Side-chain recognition in a nanobody directed at Sen15

A binder at this site has to cover hydrophobic side chains while also satisfying the polar groups that lie among them. The surface offers strands with accessible backbone, flanked by helices and loops bearing leucine, proline and aromatic residues, and any polar group buried there without a partner carries a cost. The target is a tRNA-splicing endonuclease subunit Sen15 domain-containing protein from Agaricomycotina, possibly a single domain of it, and the binder is a 124-residue nanobody.

Target sequence: MLHSSLSPLQPFLQKYPSSAPSLIQAYSDLLFTQHWTELTLLDLPVGRVAISGHKPTEQGAKLVLPCSLDESLSLHWLSQVFAALGPQVPELYLGIVSPDSSIVYYKISKGIVKPPM

Starting nanobody: QVQLQESGGGLVQAGGSLRLSCAASGRTSSLNVMGWFRQAPGKEREFVAAVLLSIGYTYYADSVKGRFTISRDNAKNTVFLQMNSLKPEDTAVYYCAGMRGGVYPYDPDEYDYWGKGTQVTVSS

This is the structural model for those sequences.
Amino acid sequence: MLHSSLSPLQPFLQKYPSSAPSLIQAYSDLLFTQHWTELTLLDLPVGRVAISGHKPTEQGAKLVLPCSLDESLSLHWLSQVFAALGPQVPELYLGIVSPDSSIVYYKISKGIVKPPM
Amino acid sequence: QVQLQESGGGLVQAGGSLRLSCAASGRTSSLNVMGWFRQAPGKEREFVAAVLLSIGYTYYADSVKGRFTISRDNAKNTVFLQMNSLKPEDTAVYYCAGMRGGVYPYDPDEYDYWGKGTQVTVSS
């Protein structure tokens, strides 16, 4: 059952059903546990949803890309994510959701993700 | 409190272009998203475009993708809607809207502040 505070997620849960569990867990954790504010969803052309929000103790919006522990993410694909987010986004958090619904956040900087070409 | 003021509406022939502006004043640092909605007579207000002010990420309704471009000024107090290749079905009152803490920028119920609207009429 989806909590009423999560009802804004519904269109993206339907659009991207394979990533729906990770989106739900990341959004819920940011909202209820990490106490982020001003959460806004970004529909990325790579077929995923990112979450923008404000950490309580830091300046500026931060971005989280929910993902599953089981999936493989290539450096090329991550560079496409950064391209979609735009030039003003130097970093991104991967919200990595385990099968037990626990989540960890791993910071990725744009320079680290650049293809080795 | 935030006040929004639209400008740039008018009459234009099909295929033409218009540029709308929306100036925000007051407590503008509280705005997270600014966007545009439109309402034709007898229809519900529909989403057109929005921009996440912090990073410049843009959202578009499918019906306007490729024809309309939303942008913001450096001070993040003004947003613009460049409307190209206009069609008669684009005729509507266009409203600027601002969101403090909403989640889903396509939903008008998520927006806290609204302008008075500006008429755009596209003649065939």

All structures and outcomes here come from comparing computed models, and none is measured. Numbering runs sequentially along each chain and follows no antibody scheme. Each step makes substitutions in the parent, the best design up to that point.

In the starting model, CDR3 lies against target residues T40 and L41 and reaches the helical P8, P11, F12 and Y27. CDR2 covers target L42, L44, L63 and V89. N32 in CDR1 hydrogen-bonds to target T40, and framework R72 to target Q88.

1. The nanobody receives S54R, Y59F and R100A. In the parent, S54 grazes target A61 and Q88, Y59 hydrogen-bonds to the backbone of target L41, and R100 brushes target E38. The variant is a far poorer predicted binder, with no reliable pose. Phenylalanine lacks the hydroxyl for the L41 bond, which may matter, but the two accompanying changes could also be responsible.

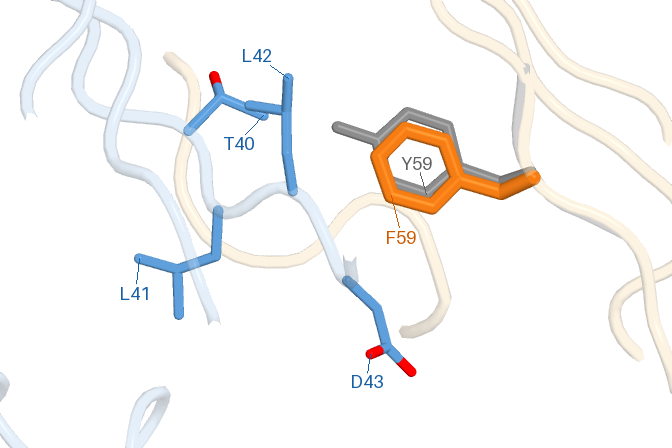
Y59F near target T40, L41, L42 and D43, with the variant laid onto the parent's pose; in the close-ups the old side chain is gray, the new one orange and the target's residues blue. The close-ups each come from a single predicted structure, whose polar contacts are dashed; the discussion ignores those that don't recur across predictions.

2. L52Y, Y59W and P105S alter both binding loops. Nanobody L52 rests on target L42, Y59 bonds to the target L41 backbone, and P105 sits against target T40. The predicted effect is strongly negative, and the model finds no convincing placement. Two larger rings may crowd the target strand, while serine loosens a loop that proline restrains.

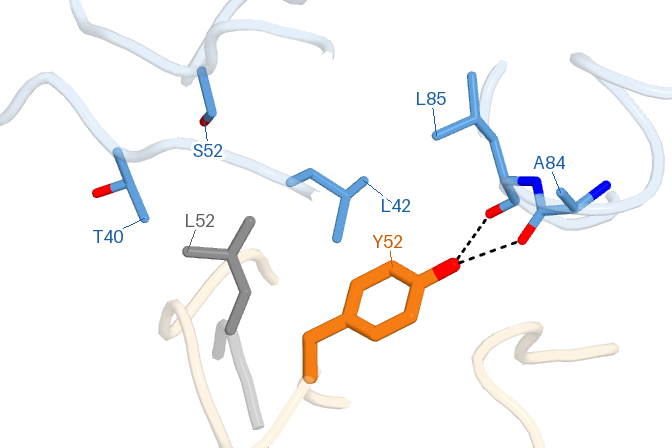
L52Y with target T40, L42, S52, A84 and L85.

3. S54M is combined with G102Q and P105Q. The nanobody's S54 lies at the margin, by target A61 and Q88, whereas G102 makes a backbone hydrogen bond to target T40 and P105 leans on that same threonine. The calculation heavily disfavors the set and leaves its pose uncertain. One possibility is that the loop cannot stay close to T40 when glycine acquires a long side chain.

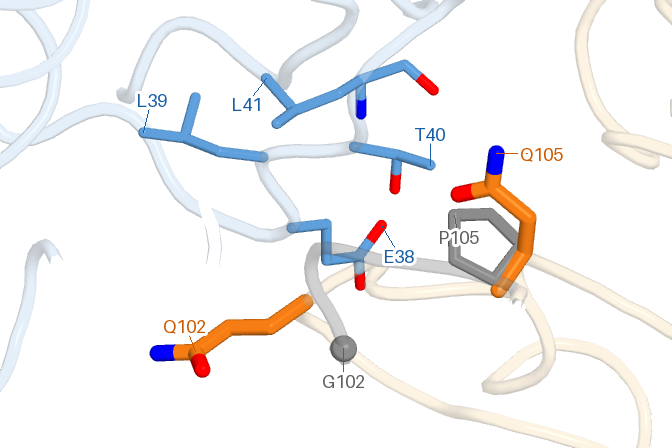
G102Q and P105Q near target E38, L39, T40 and L41, with the variant laid onto the parent's pose.

4. The substitutions are V33A, Y104L and Y106D. Nanobody Y104 lies on target P11 and F12, while V33 only skims target T40 and Y106 skims target F12 and D43. This variant is predicted to bind much worse and has no dependable pose. An aspartate near target D43 could be repelled, though its effect cannot be separated from the shrinking of the other two side chains.

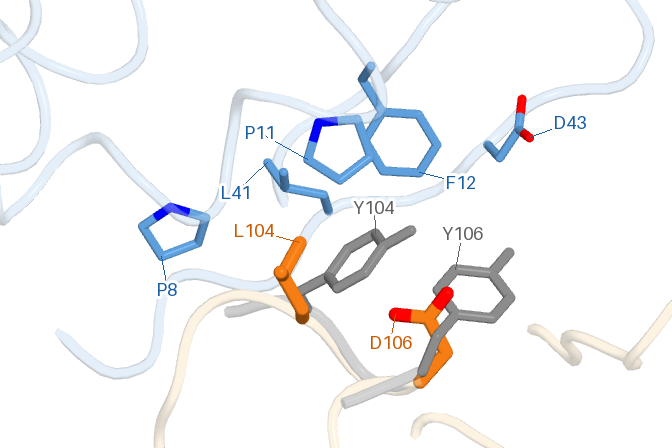
Y104L and Y106D near target P8, P11, F12, L41 and D43, with the variant laid onto the parent's pose.

5. V103P is paired with Y106D. The parent's V103 nestles among target P8, Y27 and L41 and shares a backbone-to-backbone hydrogen bond with L41, while Y106 is at the edge of target F12 and D43. The pair comes out far behind in the prediction, without a settled binding geometry. Proline has no amide hydrogen and constrains the backbone, so it plausibly disrupts the pairing with L41. The aspartate again remains a suspect.

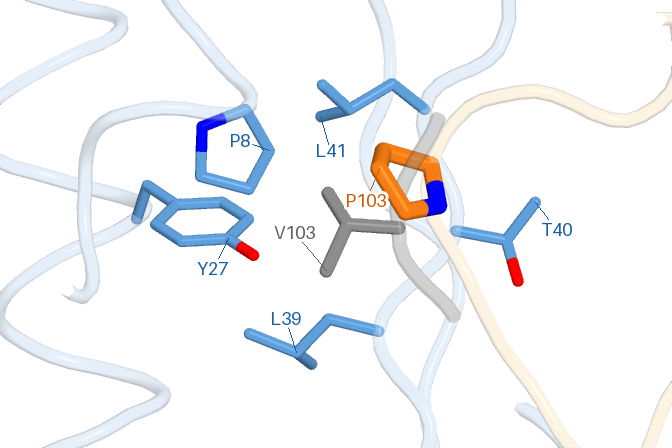
V103P with target P8, Y27, L39, T40 and L41.

6. V33T and Y104I replace a nanobody valine in light contact with target T40 and the tyrosine covering target P11 and F12. The result is a much poorer predicted binder that the model cannot place with confidence. Isoleucine branches close to the backbone and may fit the helical patch badly. Alternatively, threonine may disturb the support that V33 gives the nanobody's own loops.

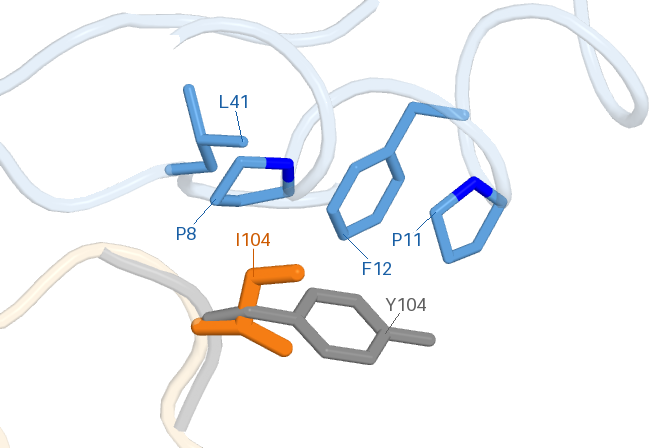
Y104I with target P8, P11, F12 and L41.

7. I55Y and P105F introduce aromatic rings. In the parent, I55 fits against target L63 and V89, and P105 against target T40. The predicted effect is large and negative, and no trustworthy pose emerges. Either ring may be too broad and rigid for a place occupied by a compact aliphatic side chain.

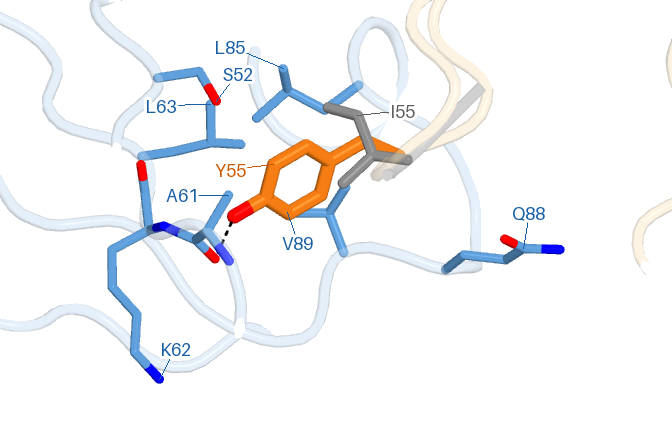
I55Y with target S52, A61, K62, L63, L85, Q88 and V89.

8. V33N accompanies Y59F, changing the nanobody's slight contact with target T40 and the residue that bonds to the target L41 backbone. The variant falls far behind in the prediction, its placement unresolved. Loss of the hydroxyl is one explanation, and a polar amide in place of the hydrophobic valine is another.

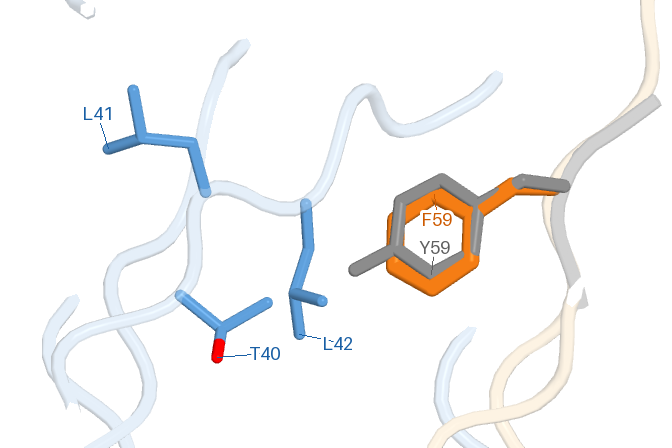
Y59F with target T40, L41 and L42.

9. Y59F now appears with P105G. The original nanobody residues meet neighboring points on the target strand, Y59 at the L41 backbone and P105 at T40. The calculation strongly disfavors the combination and yields no credible pose. Glycine removes both a packing surface and a restraint on the loop. Y59F has now been in three unfavorable variants, but never alone, so its own cost is unknown.

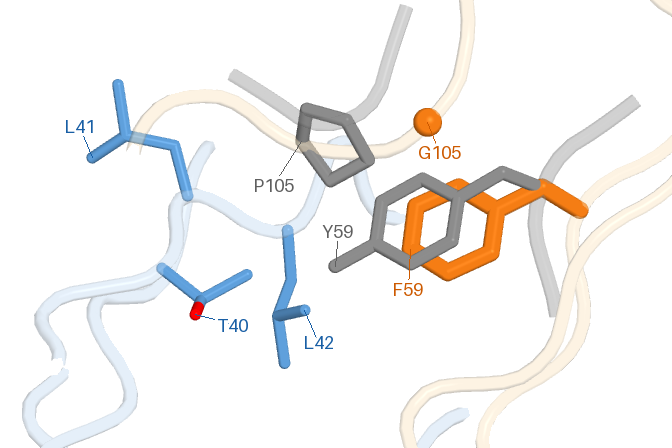
Y59F and P105G with target T40, L41 and L42.

10. L52A, Y57D and V103H change central parts of the interface. Nanobody L52 and Y57 both cover target L42, and Y57 also touches target L44 and bonds to the backbone of target D43. V103 pairs with target L41 and contacts target P8 and Y27. Predicted binding is far worse, with no well-defined complex. The set probably uncovers L42, brings a negative charge toward D43 and puts a polar ring in a hydrophobic niche.

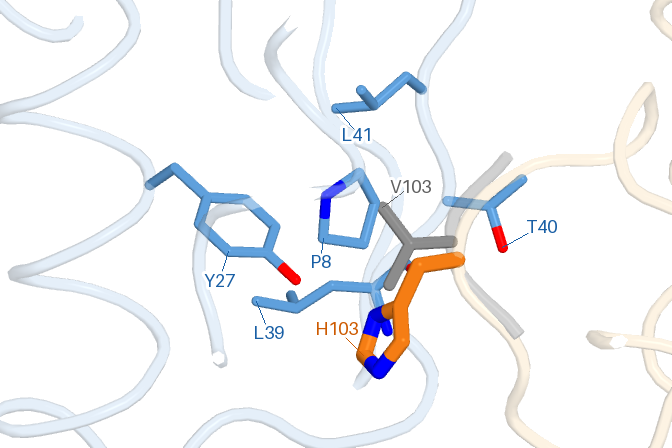
V103H near target P8, Y27, L39, T40 and L41, with the variant laid onto the parent's pose.

11. P108R and D109N fall later in CDR3, where neither nanobody residue keeps a steady contact with the target. The variant is a better predicted binder and becomes the parent. The new residues also stay clear of the target, so direct contacts do not explain the gain. The pair makes the nanobody more positive, which might suit a site that includes target E38 and D43, or it may change the loop's preferred shape.

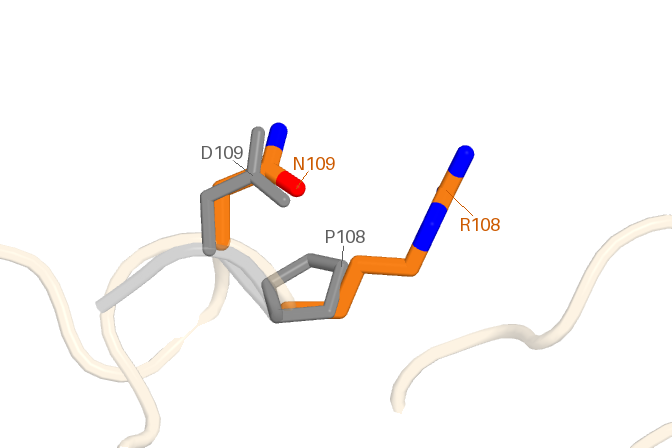
P108R and D109N, with no target residue close enough to be drawn.

12. V33I and Y104K are made in the new parent, whose V33 grazes target T40 and whose Y104 rests on target P11 and F12. The predicted effect is sharply negative, and the pose is unreliable. Lysine's charge seems ill suited to a proline and phenylalanine surface. However, every variant altered at 33 has fared badly, so even the conservative isoleucine may contribute.

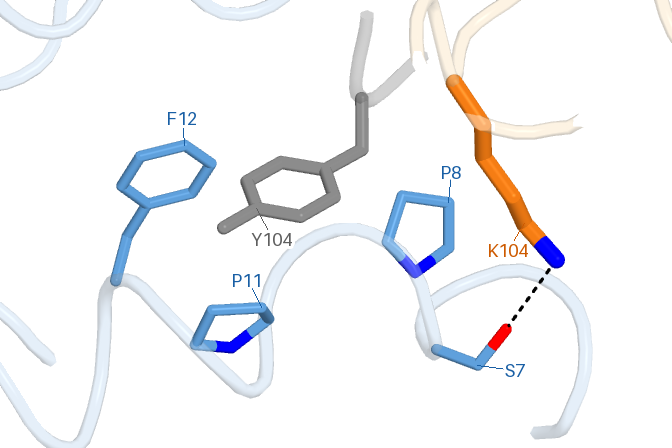
Y104K with target S7, P8, P11 and F12.

13. L52Y, S54Q and G102V each add bulk. In this parent, L52 contacts target T40 and L42, S54 lightly touches target S52, A61 and Q88, and G102 bonds through its backbone to target T40. The variant is predicted to bind far worse, and the model settles on no clear orientation. As in steps 2 and 3, crowding at nanobody position 52 or 102 is a reasonable inference.

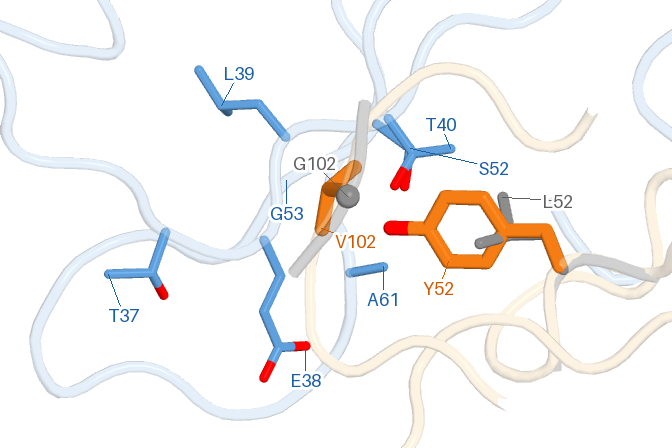
G102V and L52Y near target T37, E38, L39, T40, S52, G53 and A61, with the variant laid onto the parent's pose.

14. M99R, Y104L and P105L all lie in CDR3. Nanobody M99 has no stable target contact, Y104 covers target P11 and F12, and P105 meets target T40. The calculation favors this variant, and all three substitutions carry forward. L104 now packs against target P8 and F12, L105 keeps the T40 contact, and R99 just reaches T40. Elsewhere, nanobody Y57 gains contact with target L85, and Y59 trades its bond to the target L41 backbone for packing against target D43. Nanobody N32 loses its hydrogen bond to T40, and L52 its contact there.

The leucines may let the interface settle into a better fit, although no single substitution can take the credit. Evidently the Y59 bond is dispensable in this setting, and Y104L, also present in step 4, can be accommodated.

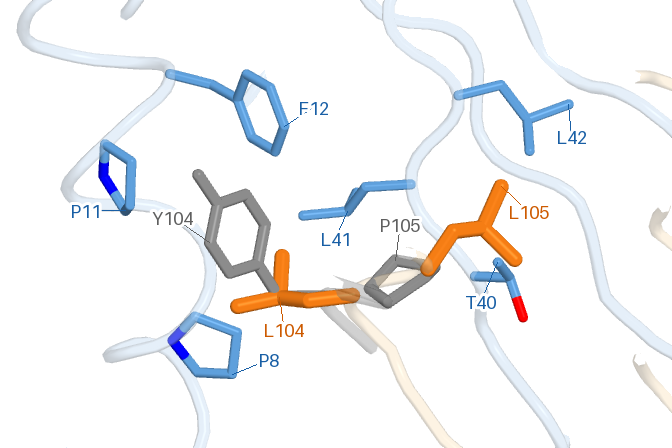
Y104L and P105L with target P8, P11, F12, T40, L41 and L42.

15. G56V, V103Y and L104F enlarge three nanobody residues. G56 is in faint contact with target L85, V103 sits among target P8, Y27 and L41, and L104 lies on target P8 and F12. The variant comes out far behind in the prediction. V56 reaches target Q88, and F104 touches the same partners as leucine. Y103 keeps the backbone bond to L41 but packs against target L39 in place of L41. This shift suggests that tyrosine outgrows the niche, though the other substitutions may share the cost.

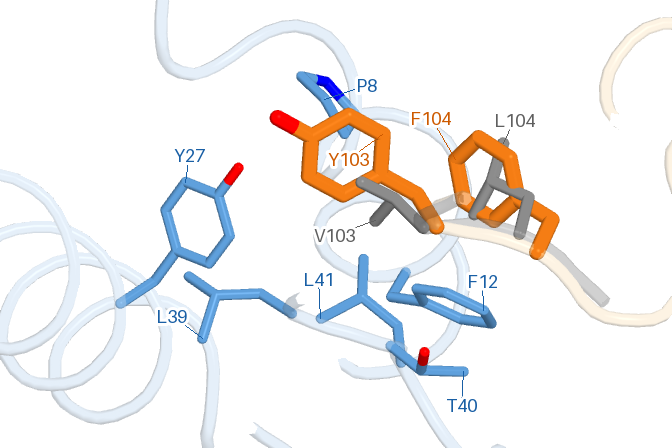
V103Y and L104F with target P8, F12, Y27, L39, T40 and L41.

16. R99M and L104Y restore two starting residues, and R100G shortens another. In the parent, R99 brushes target T40, R100 has no persistent target contact, and L104 covers target P8 and F12. This is a much poorer predicted binder. Y104 packs on target P8, P11 and F12 and bonds to the P8 backbone, and nanobody R72 bonds to target Q88. M99 loses touch with the target, G100 grazes target E38, and nanobody V103 loses target Y27. The added hydrogen bonds may not compensate for a less well seated V103, or for removing two positive charges.

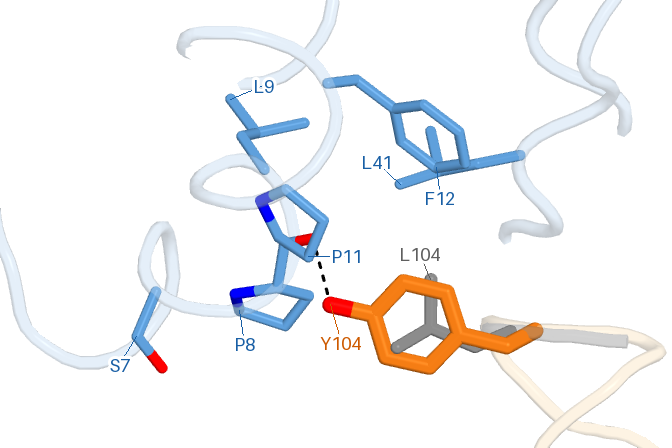
L104Y with target S7, P8, L9, P11, F12 and L41.

17. Y57F removes a hydroxyl and G102S adds a small side chain. Nanobody Y57 lies on target L42 and L85 and bonds to the target D43 backbone, while G102 bonds to target T40. The predicted effect is negative. F57 keeps its packing and adds target L44 and A84, but the D43 backbone bond disappears. S102 retains the backbone bond to T40, and nanobody Y59 gains a hydrogen bond to D43. Wider hydrophobic contact apparently does not repay the lost hydroxyl, unless the cost lies in replacing glycine.

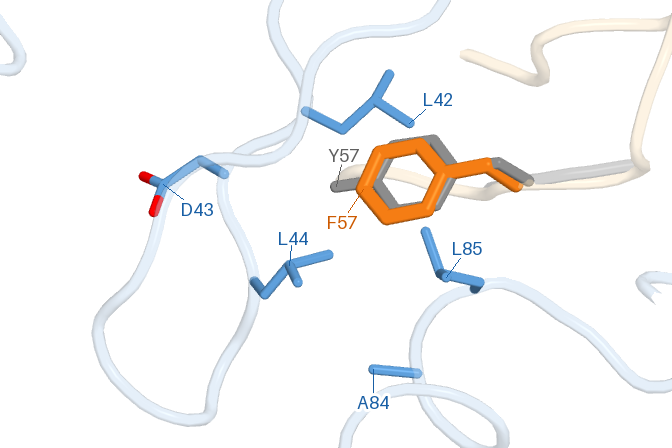
Y57F with target L42, D43, L44, A84 and L85.

The best design overall comes from step 14 and carries M99R, Y104L, P105L, P108R and D109N. It is a far better predicted binder than the starting nanobody, and its interface is modelled with confidence.

Final nanobody: QVQLQESGGGLVQAGGSLRLSCAASGRTSSLNVMGWFRQAPGKEREFVAAVLLSIGYTYYADSVKGRFTISRDNAKNTVFLQMNSLKPEDTAVYYCAGRRGGVLLYDRNEYDYWGKGTQVTVSS

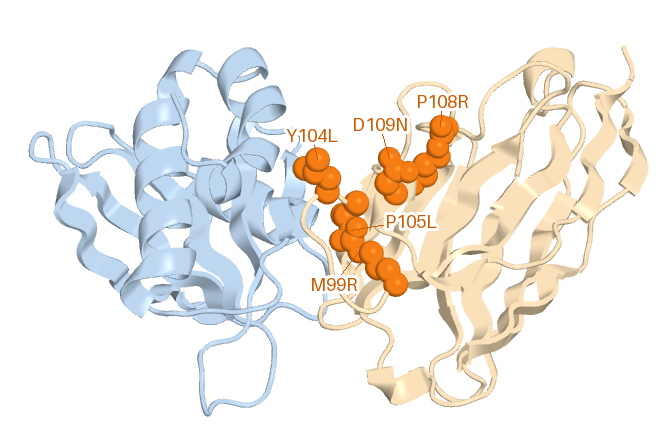
The final complex, with the target pale blue, the nanobody pale orange and the side chains that differ from the start as orange spheres.

The predictions favor a binder that hydrogen-bonds along the target strand from T40 to D43 and covers the hydrophobic patches around it. In CDR3, this means glycine at 102 bonding to target T40, and a compact valine at 103 pairing with the target L41 backbone while packing on target P8, Y27 and L41. Leucines at 104 and 105, over target P8, F12 and T40, are favored together with R99. So is the more positive pair R108 and N109, away from the interface.

In CDR2, the favored arrangement keeps aliphatic L52 on target L42 and I55 on target L63 and V89. Tyrosine at 57 offers both a ring for target L42 and L85 and a hydroxyl suited to the D43 backbone, and Y59 packs on target D43.

The calculations argue against any side chain at nanobody position 102, proline or rings at 103, rings at 52 or 55, lysine at 104, aspartate at 57 or 106, and replacement of V33 or Y59. Each of these appears only alongside other substitutions, so the favored combinations are better supported than any rule for a single position.